User: The target is a DUF3291 domain-containing protein from Acidimicrobiales: MAHLAEFNIARLHHPLDAEQNAEFVAALEPINAIAEATPGFVWRLTAESGASASYVDVAEIDDPNVIVNFSIWEDLESFRHFLTKSGHGAYLRRRRDWFETPTEANVVCWWIDEGDHPTVAEALARLCTLRVSGPTEQGWPLTHPFVPRPPMNRDPAPRLLPEL

The starting binder is a nanobody: QVQLVESGGGSVQPGESLRLSCQASGRSFSQLTVAWYRQAPGKQRELVARIEDDGTTDYGDSAWGRFTISRDNTRNTVYLQMTSLNVEDTAVYYCNGLSLEVRNIQDFRAYWGRGTQVTVSS

Structure prediction before any mutation:
């Protein structure tokens, strides 16, 4: 069965440890606890200590004020349930206190095979495709969801790494 | 900076095959995610295939089962092998390189080739 991958990025006005972000930072652990306790939660990106992904130094991103969130859910309904439990609407009202307004898509979703492990590099490539092509099965916004396809071989060649 | 040059386009008949090449110059080829997109007149540019630096591949719906993407890091080249071509495959094919060494992820540094025309007609 396919799982939902959800990736989002945003850029802070100020460094994460700035006083202007104190309320945002204080919410990180409670919100992550809500996610992990929500039925259908599968996985989220964390720092080495197990802390919020907001503290992860993402090697693929050369901007210290960029924050990523990355999670996997059993289905879209489970993720929407999390958004309701965590008070997502309240965060939307306050988001500009902490984050710049994005000029392009900054949220991307796709269906991932059960047991696959996503990377930030893959998520960024899918966000790029969403920005270039609009919503497709490769990546879509929450406002235009795609349904998962029946299981099938989506790779026409054997999964072997190229020789270096 | 990275330059991408496509080659291998041309005119073919339905059912035939073509191999496109995308050669990169500049530093960091081994760190790029490389993709082929295509654009038919009046349509949006759509993903055909993508290959990550570690060789992981993914395919757009139009390419699934018929096209194969591969990379040769010793030649700084990505290939798109296209088989069972049909009229709907007529488009300009663009090589795309995504460098994740950008300063601001909200404004990705994506490198594009000039494109190569593929025409499938009877």
């Amino acid at each position: 069965m396919a799982h939902l991958a959800e990736f989002n990025i945003a850029r802070l006005h100020h460094p994460l440890d700035a006083e202007q972000n104190a309320e945002f930072v204080a919410a990180l652990e409670p919100i992550n606890a809500i996610a992990e306790a929500t039925p259908g939660f599968v996985w989220r990106l964390t720092a080495e200590s197990g802390a919020s992904a907001s503290y992860v130094d993402v090697a693929e991103i050369d901007d210290p004020n960029v924050i990523v969130n990355f999670s996997i859910w059993e289905d879209l309904e489970s993720f929407r349930h999390f958004l309701t439990k965590s008070g997502h609407g309240a965060y939307l009202r306050r988001r500009r206190d902490w984050f710049e307004t994005p000029t392009e898509a900054n949220v991307v979703c796709w269906w991932i095979d059960e047991g696959d492990h996503p990377t930030v590099a893959e998520a960024l490539a899918r966000l790029c495709t969403l920005r270039v092509s609009g919503p497709t099965e490769q990546g879509w916004p929450l406002t235009h969801p795609f349904v998962p396809r029946p299981p099938m071989n989506r790779d026409p060649a054997p999964r072997l790494l190229p020789e270096l | 900076q990275v330059q991408l040059v496509e080659s291998g386009g041309g005119s073919v008949q339905p059912g035939e095959s073509l191999r496109l090449s995308c050669q990169a110059s500049g530093r960091s080829f081994s760190q790029l995610t490389v993709a082929w997109y295509r654009q038919a007149p009046g349509k949006q540019r759509e993903l055909v295939a993508r290959i990550e630096d570690d060789g992981t591949t993914d395919y757009g719906d139009s390419a699934w089962g018929r096209f194969t993407i591969s990379r040769d890091n010793t030649r700084n080249t990505v290939y798109l092998q296209m088989t069972s071509l049909n009229v709907e495959d007529t488009a300009v094919y663009y090589c795309n390189g995504l460098s994740l060494e950008v300063r601001n992820i909200q404004d990705f540094r994506a490198y594009w080739g000039r494109g190569t025309q593929v025409t499938v007609s009877s």

How does it sit?

Reply: Its framework and loops lie along a target helix. Binder Tyr37 and Arg50 hydrogen-bond to target Thr129, and binder Asp58 forms a salt bridge with target Arg126. In the CDR3 loop, Leu98, Leu100, Ile105 and Phe108 cover a largely nonpolar patch around target Leu124. All structures and binding changes here come from computation, not experiment. Numbering is sequential along each chain, not an antibody scheme.

User: What happens when the binder takes Glu101Arg and Val102Leu together?

Reply: The pair is predicted to strengthen binding and becomes the baseline. Position 101 grazes target Glu60 and Asp62 before and after, while Leu102 extends valine's light contact with Asp62 to target Ile61 and Asp63. Binder Arg50 gains a hydrogen bond to the backbone of target Ala125. Positive charge and longer reach may suit this acidic loop, but neither replacement can be credited alone.

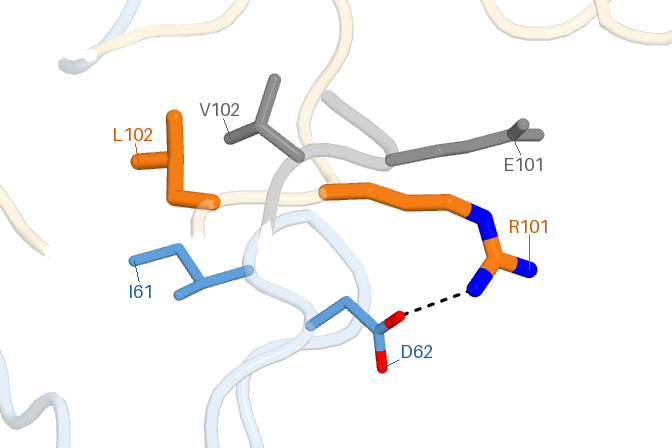
Glu101Arg and Val102Leu near target Ile61 and Asp62, with old side chains gray, new ones orange and target residues blue. Throughout, dashed lines are the polar contacts of just the one model drawn; the description keeps to bonds found in a majority of the models.

User: And Asn104Lys with Ile105Val?

Reply: Together they are predicted to be harmful, so the baseline stays. Position 104 only brushes target Asp63 either way. Ile105 rests against target Ile9, Ala10 and Val66, with a backbone hydrogen bond to target Arg131, whereas valine keeps just Ile9. Binder Arg50 also loses its bond to Ala125. Poorer filling is a plausible cause, though the trial does not separate the replacements.

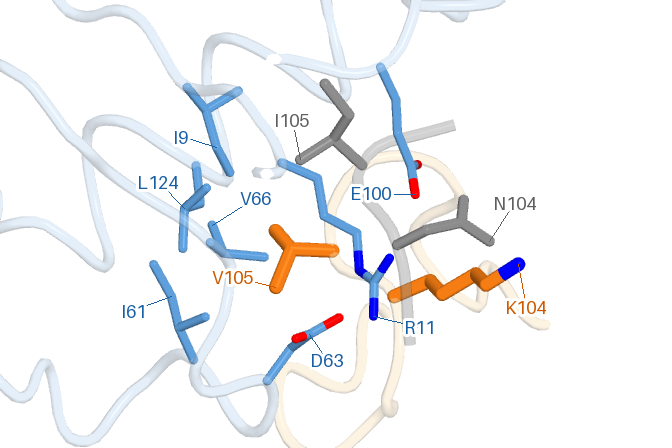
Asn104Lys and Ile105Val, with target residues including Ile9, Asp63 and Val66.

User: What about Leu98Phe in CDR3?

Reply: It is predicted to weaken binding sharply and is dropped. Leucine nestles against target Ala125 and Cys128, but phenylalanine yields no reliable placement of the binder. The rigid ring may be too bulky so near the helix.

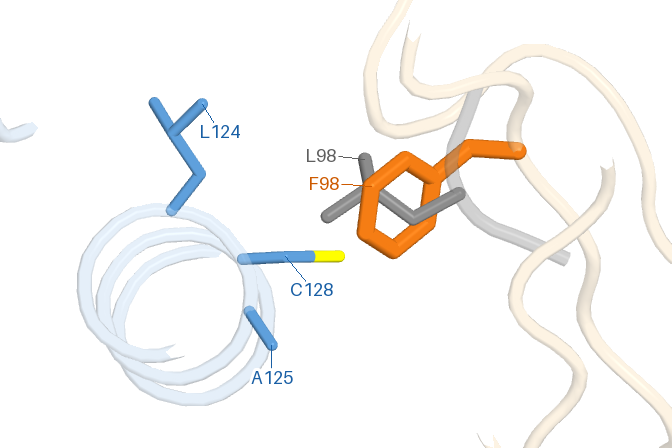
Leu98Phe beside target Leu124, Ala125 and Cys128.

User: How does Thr33Ser in CDR1 fare?

Reply: This replacement is predicted to be very harmful and is discarded. Threonine only skims target Ala125, yet with serine the binding arrangement becomes uncertain. So faint a contact does not explain the loss; the missing methyl might support neighbouring binder side chains.

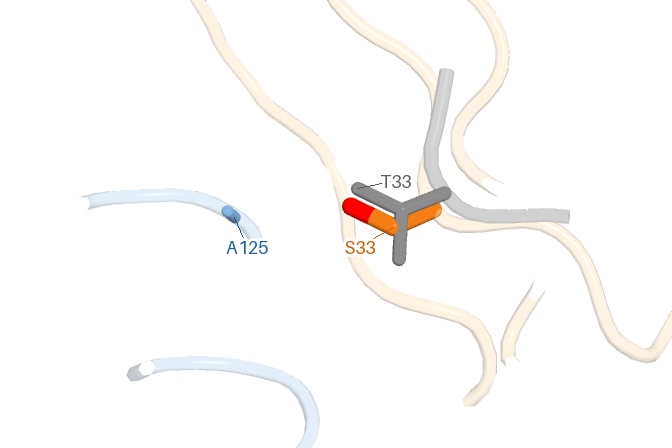
Thr33Ser near target Ala125.

User: What does Arg50Tyr do in CDR2?

Reply: It is predicted to weaken binding greatly, so arginine stays. Despite the like charge of nearby target Arg126, arginine lies against target Ala125 and hydrogen-bonds to its backbone, to Thr129 and to Gln138. Tyrosine gives no dependable complex, perhaps because one hydroxyl cannot replace that network.

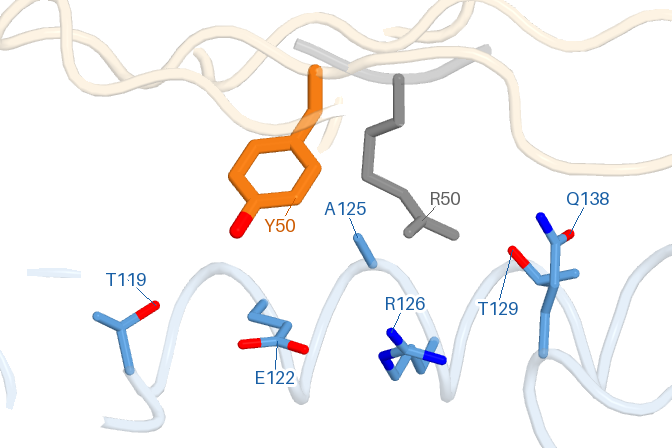
Arg50Tyr among target Ala125, Arg126, Thr129 and Gln138.

User: And Asn96Asp, at the base of CDR3?

Reply: The change is predicted to be severely harmful and is not kept. Asparagine touches target Cys128 only lightly, and aspartate leaves the docking unresolved. That contact explains little, though burying an unpaired charge could be costly.

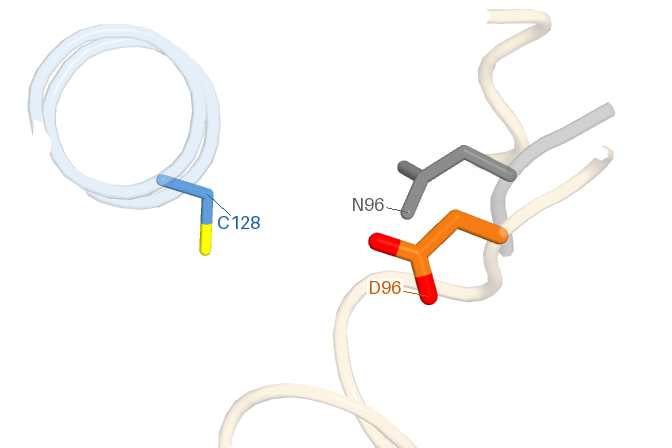
Asn96Asp near target Cys128.

User: How about Leu102Lys?

Reply: It is predicted to be harmless but no improvement, so leucine remains. Light contact with target Ile61, Asp62 and Asp63 shrinks to Asp62 alone, and binder Ile105 loses its backbone bond to target Arg131. Lysine forms no salt bridge, so nearby acids evidently do not guarantee a reward for positive charge.

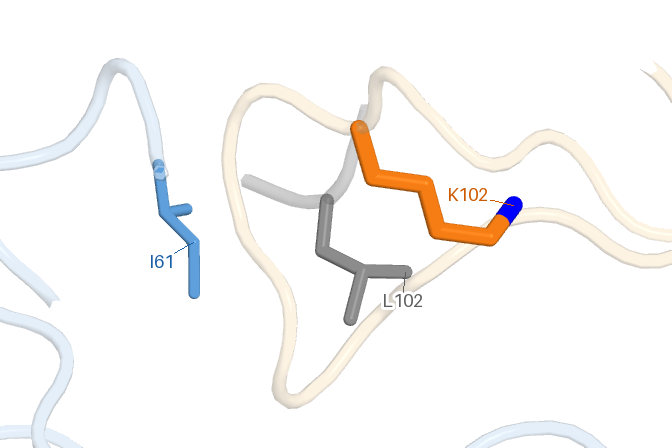
Leu102Lys beside target Ile61.

User: What comes of Asp53Thr in CDR2?

Reply: This one is predicted to be helpful and joins the baseline. Neither side chain makes lasting contact with the target, so contacts do not account for the gain. Shedding a negative charge or altering the loop's shape might contribute.

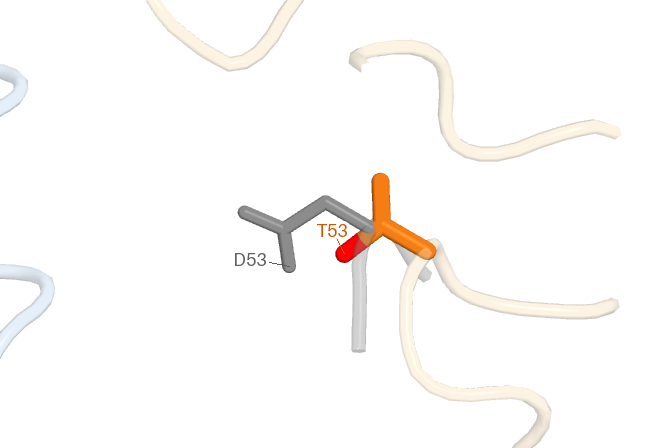
Asp53Thr, with no target residue close enough to draw.

User: Suppose Asp58Ile and Leu100Val come together?

Reply: The combination is predicted to weaken binding, and neither is retained. Asp58 has a salt bridge to target Arg126 and a hydrogen bond to target Gln138, and isoleucine merely brushes both. Binder Arg50 loses its own Gln138 bond. At position 100, faint contact shifts from target Glu60 and Ala121 to Glu60 and Ile61. The lost polar bonds, the shorter valine or both could be responsible.

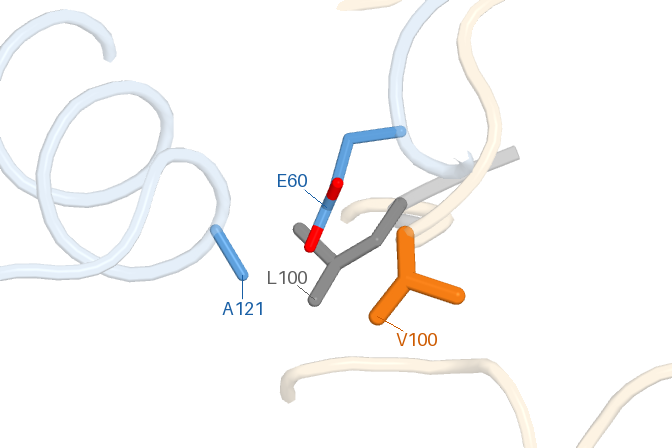
Leu100Val near target Glu60 and Ala121.

User: What about Ala110Gln, late in CDR3?

Reply: Glutamine is predicted to strengthen binding and is carried forward. Alanine has no consistent partner, whereas the longer side chain reaches target Cys128, probably filling a gap along the helix. Elsewhere, binder Arg101 gains a salt bridge with target Asp62.

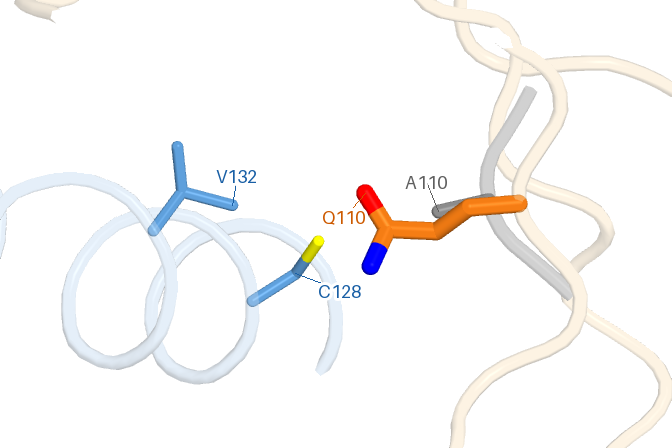
Ala110Gln beside target Cys128 and Val132.

User: And the charge reversal Asp107Lys?

Reply: It is predicted to be helpful, so the baseline now includes it. Both side chains just graze target Arg131, which does not explain the gain. The effect may be indirect: binder Tyr59 and Asp61 add backbone hydrogen bonds to target Gln138 and Glu137 respectively, and binder Arg103 settles against target Asp62.

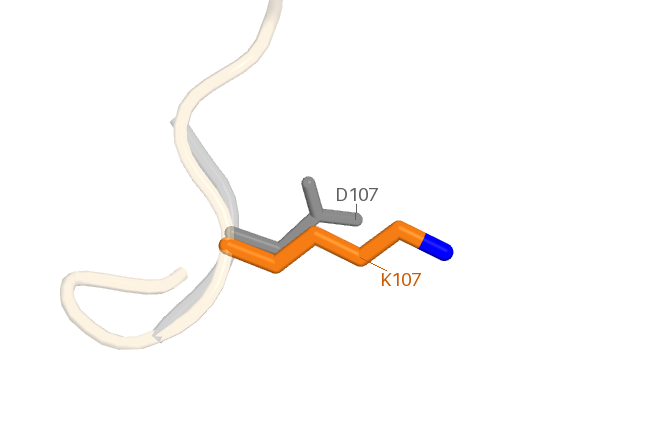
Asp107Lys, with no target residue near enough to show.

User: How does Arg50Ile compare?

Reply: Isoleucine is predicted to be highly harmful, and the baseline is unchanged. Its short hydrocarbon side chain cannot reproduce arginine's hydrogen bonds to target Ala125, Thr129 and Gln138, which may be why no convincing binding position emerges.

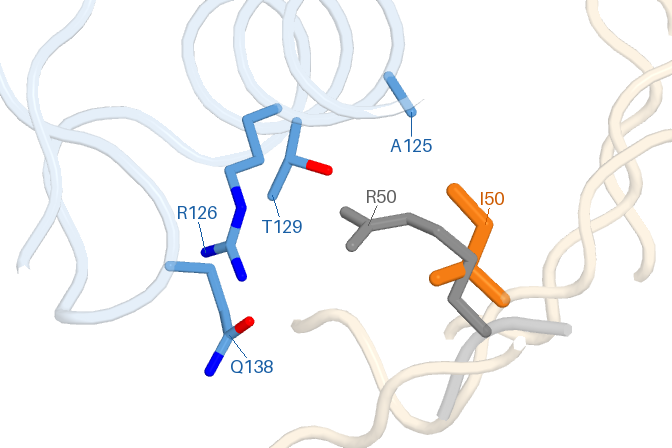
Arg50Ile facing target Ala125, Arg126, Thr129 and Gln138.

User: What happens with Asp58Tyr?

Reply: It is predicted to leave binding about the same and is not adopted. The links to target Arg126 and Gln138 disappear, as does binder Arg50's bond to Gln138, but tyrosine leans on target Glu122 and hydrogen-bonds to it. That may compensate, something Ile58 does not offer, and it suggests the salt bridge is replaceable.

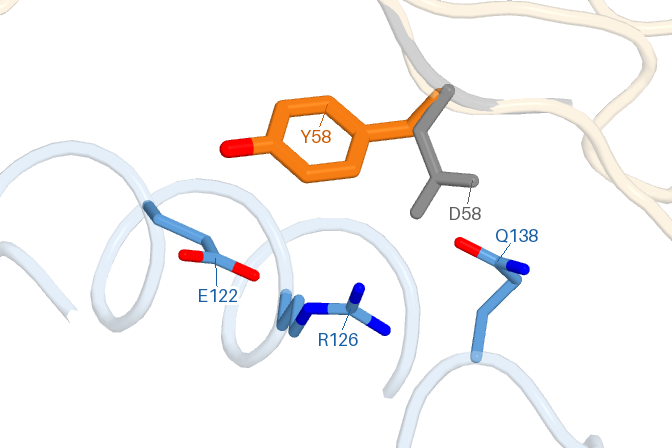
Asp58Tyr near target Glu122, Arg126 and Gln138.

User: And Arg50Trp?

Reply: Tryptophan is predicted to weaken binding drastically and is set aside. Arginine's network with target Ala125, Thr129 and Gln138 gives way to a complex too uncertain to interpret. Alongside tyrosine and isoleucine, this suggests that hydrophobic bulk cannot substitute for a long, flexible hydrogen-bond donor.

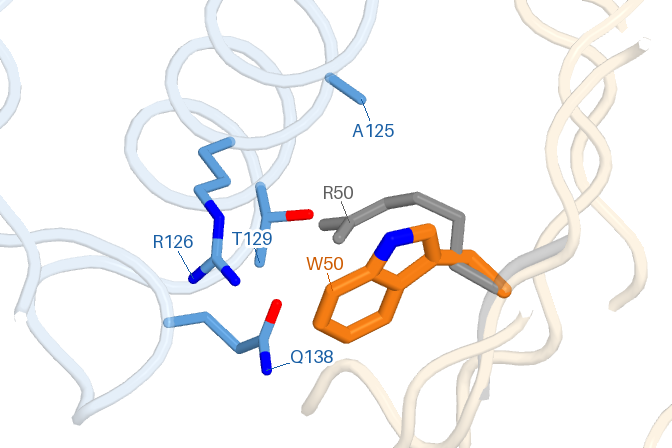
Arg50Trp laid onto the earlier design's pose, with target Ala125, Arg126, Thr129 and Gln138.

User: What does Tyr59Pro do?

Reply: Proline is predicted to be harmless, with no advantage, so tyrosine stays. The backbone hydrogen bond to target Gln138 vanishes along with any steady contact at this position, and binder Asp61 loses its backbone bond to target Glu137. Binder Leu47 gains packing against target Thr129. Those backbone bonds seem dispensable, or their loss is offset.

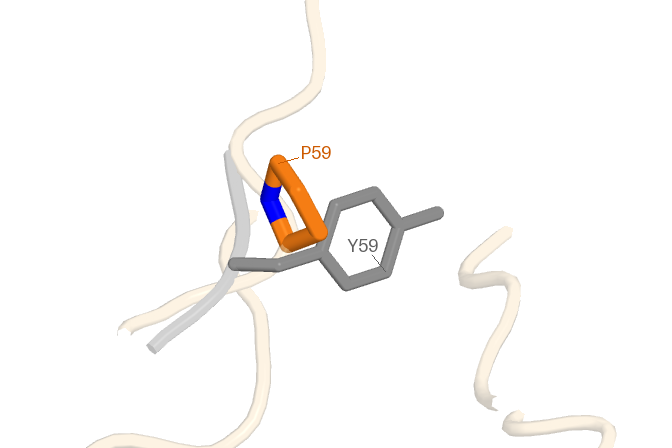
Tyr59Pro, with no target residue within drawing range.

User: Which design comes out best overall?

Reply: The baseline carrying Asp53Thr, Glu101Arg, Val102Leu, Asp107Lys and Ala110Gln is predicted to bind far more strongly than the start, with a confidently modelled interface.

Its sequence is: QVQLVESGGGSVQPGESLRLSCQASGRSFSQLTVAWYRQAPGKQRELVARIETDGTTDYGDSAWGRFTISRDNTRNTVYLQMTSLNVEDTAVYYCNGLSLRLRNIQKFRQYWGRGTQVTVSS

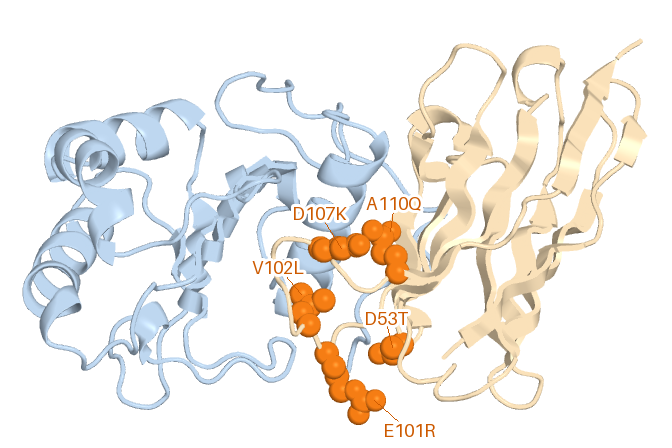
The whole final complex, with the target pale blue, the binder pale orange and side chains that differ from the start as orange spheres.

User: What does this target want from a binder?

Reply: The predictions favor a close fit along the target helix from Ala121 to Ser133. Binder position 50 needs arginine's reach and hydrogen bonding, and position 98 prefers leucine to an aromatic ring. Binder Tyr37, Phe108 and Trp112, untested here, also line the helix, and Gln110 adds useful reach to target Cys128.

Beyond the helix, the modelled interface uses branched nonpolar Ile105 against target Ile9 and Val66, with binder Leu100, Leu102 and Arg103 meeting the acidic loop around target Asp62. The predictions also favor Arg101 paired with Leu102, and Thr53 and Lys107 over aspartates, the last two without a direct contact to explain why. There is latitude at binder position 58 for aspartate or tyrosine, at 59 for proline and at 102 for lysine.

They disfavor hydrophobic or aromatic replacements of Arg50, phenylalanine at 98, and the pairs Asn104Lys with Ile105Val and Asp58Ile with Leu100Val. Binder Thr33 and Asn96 are best kept too, since even subtle replacements at these light contacts are predicted to be very harmful.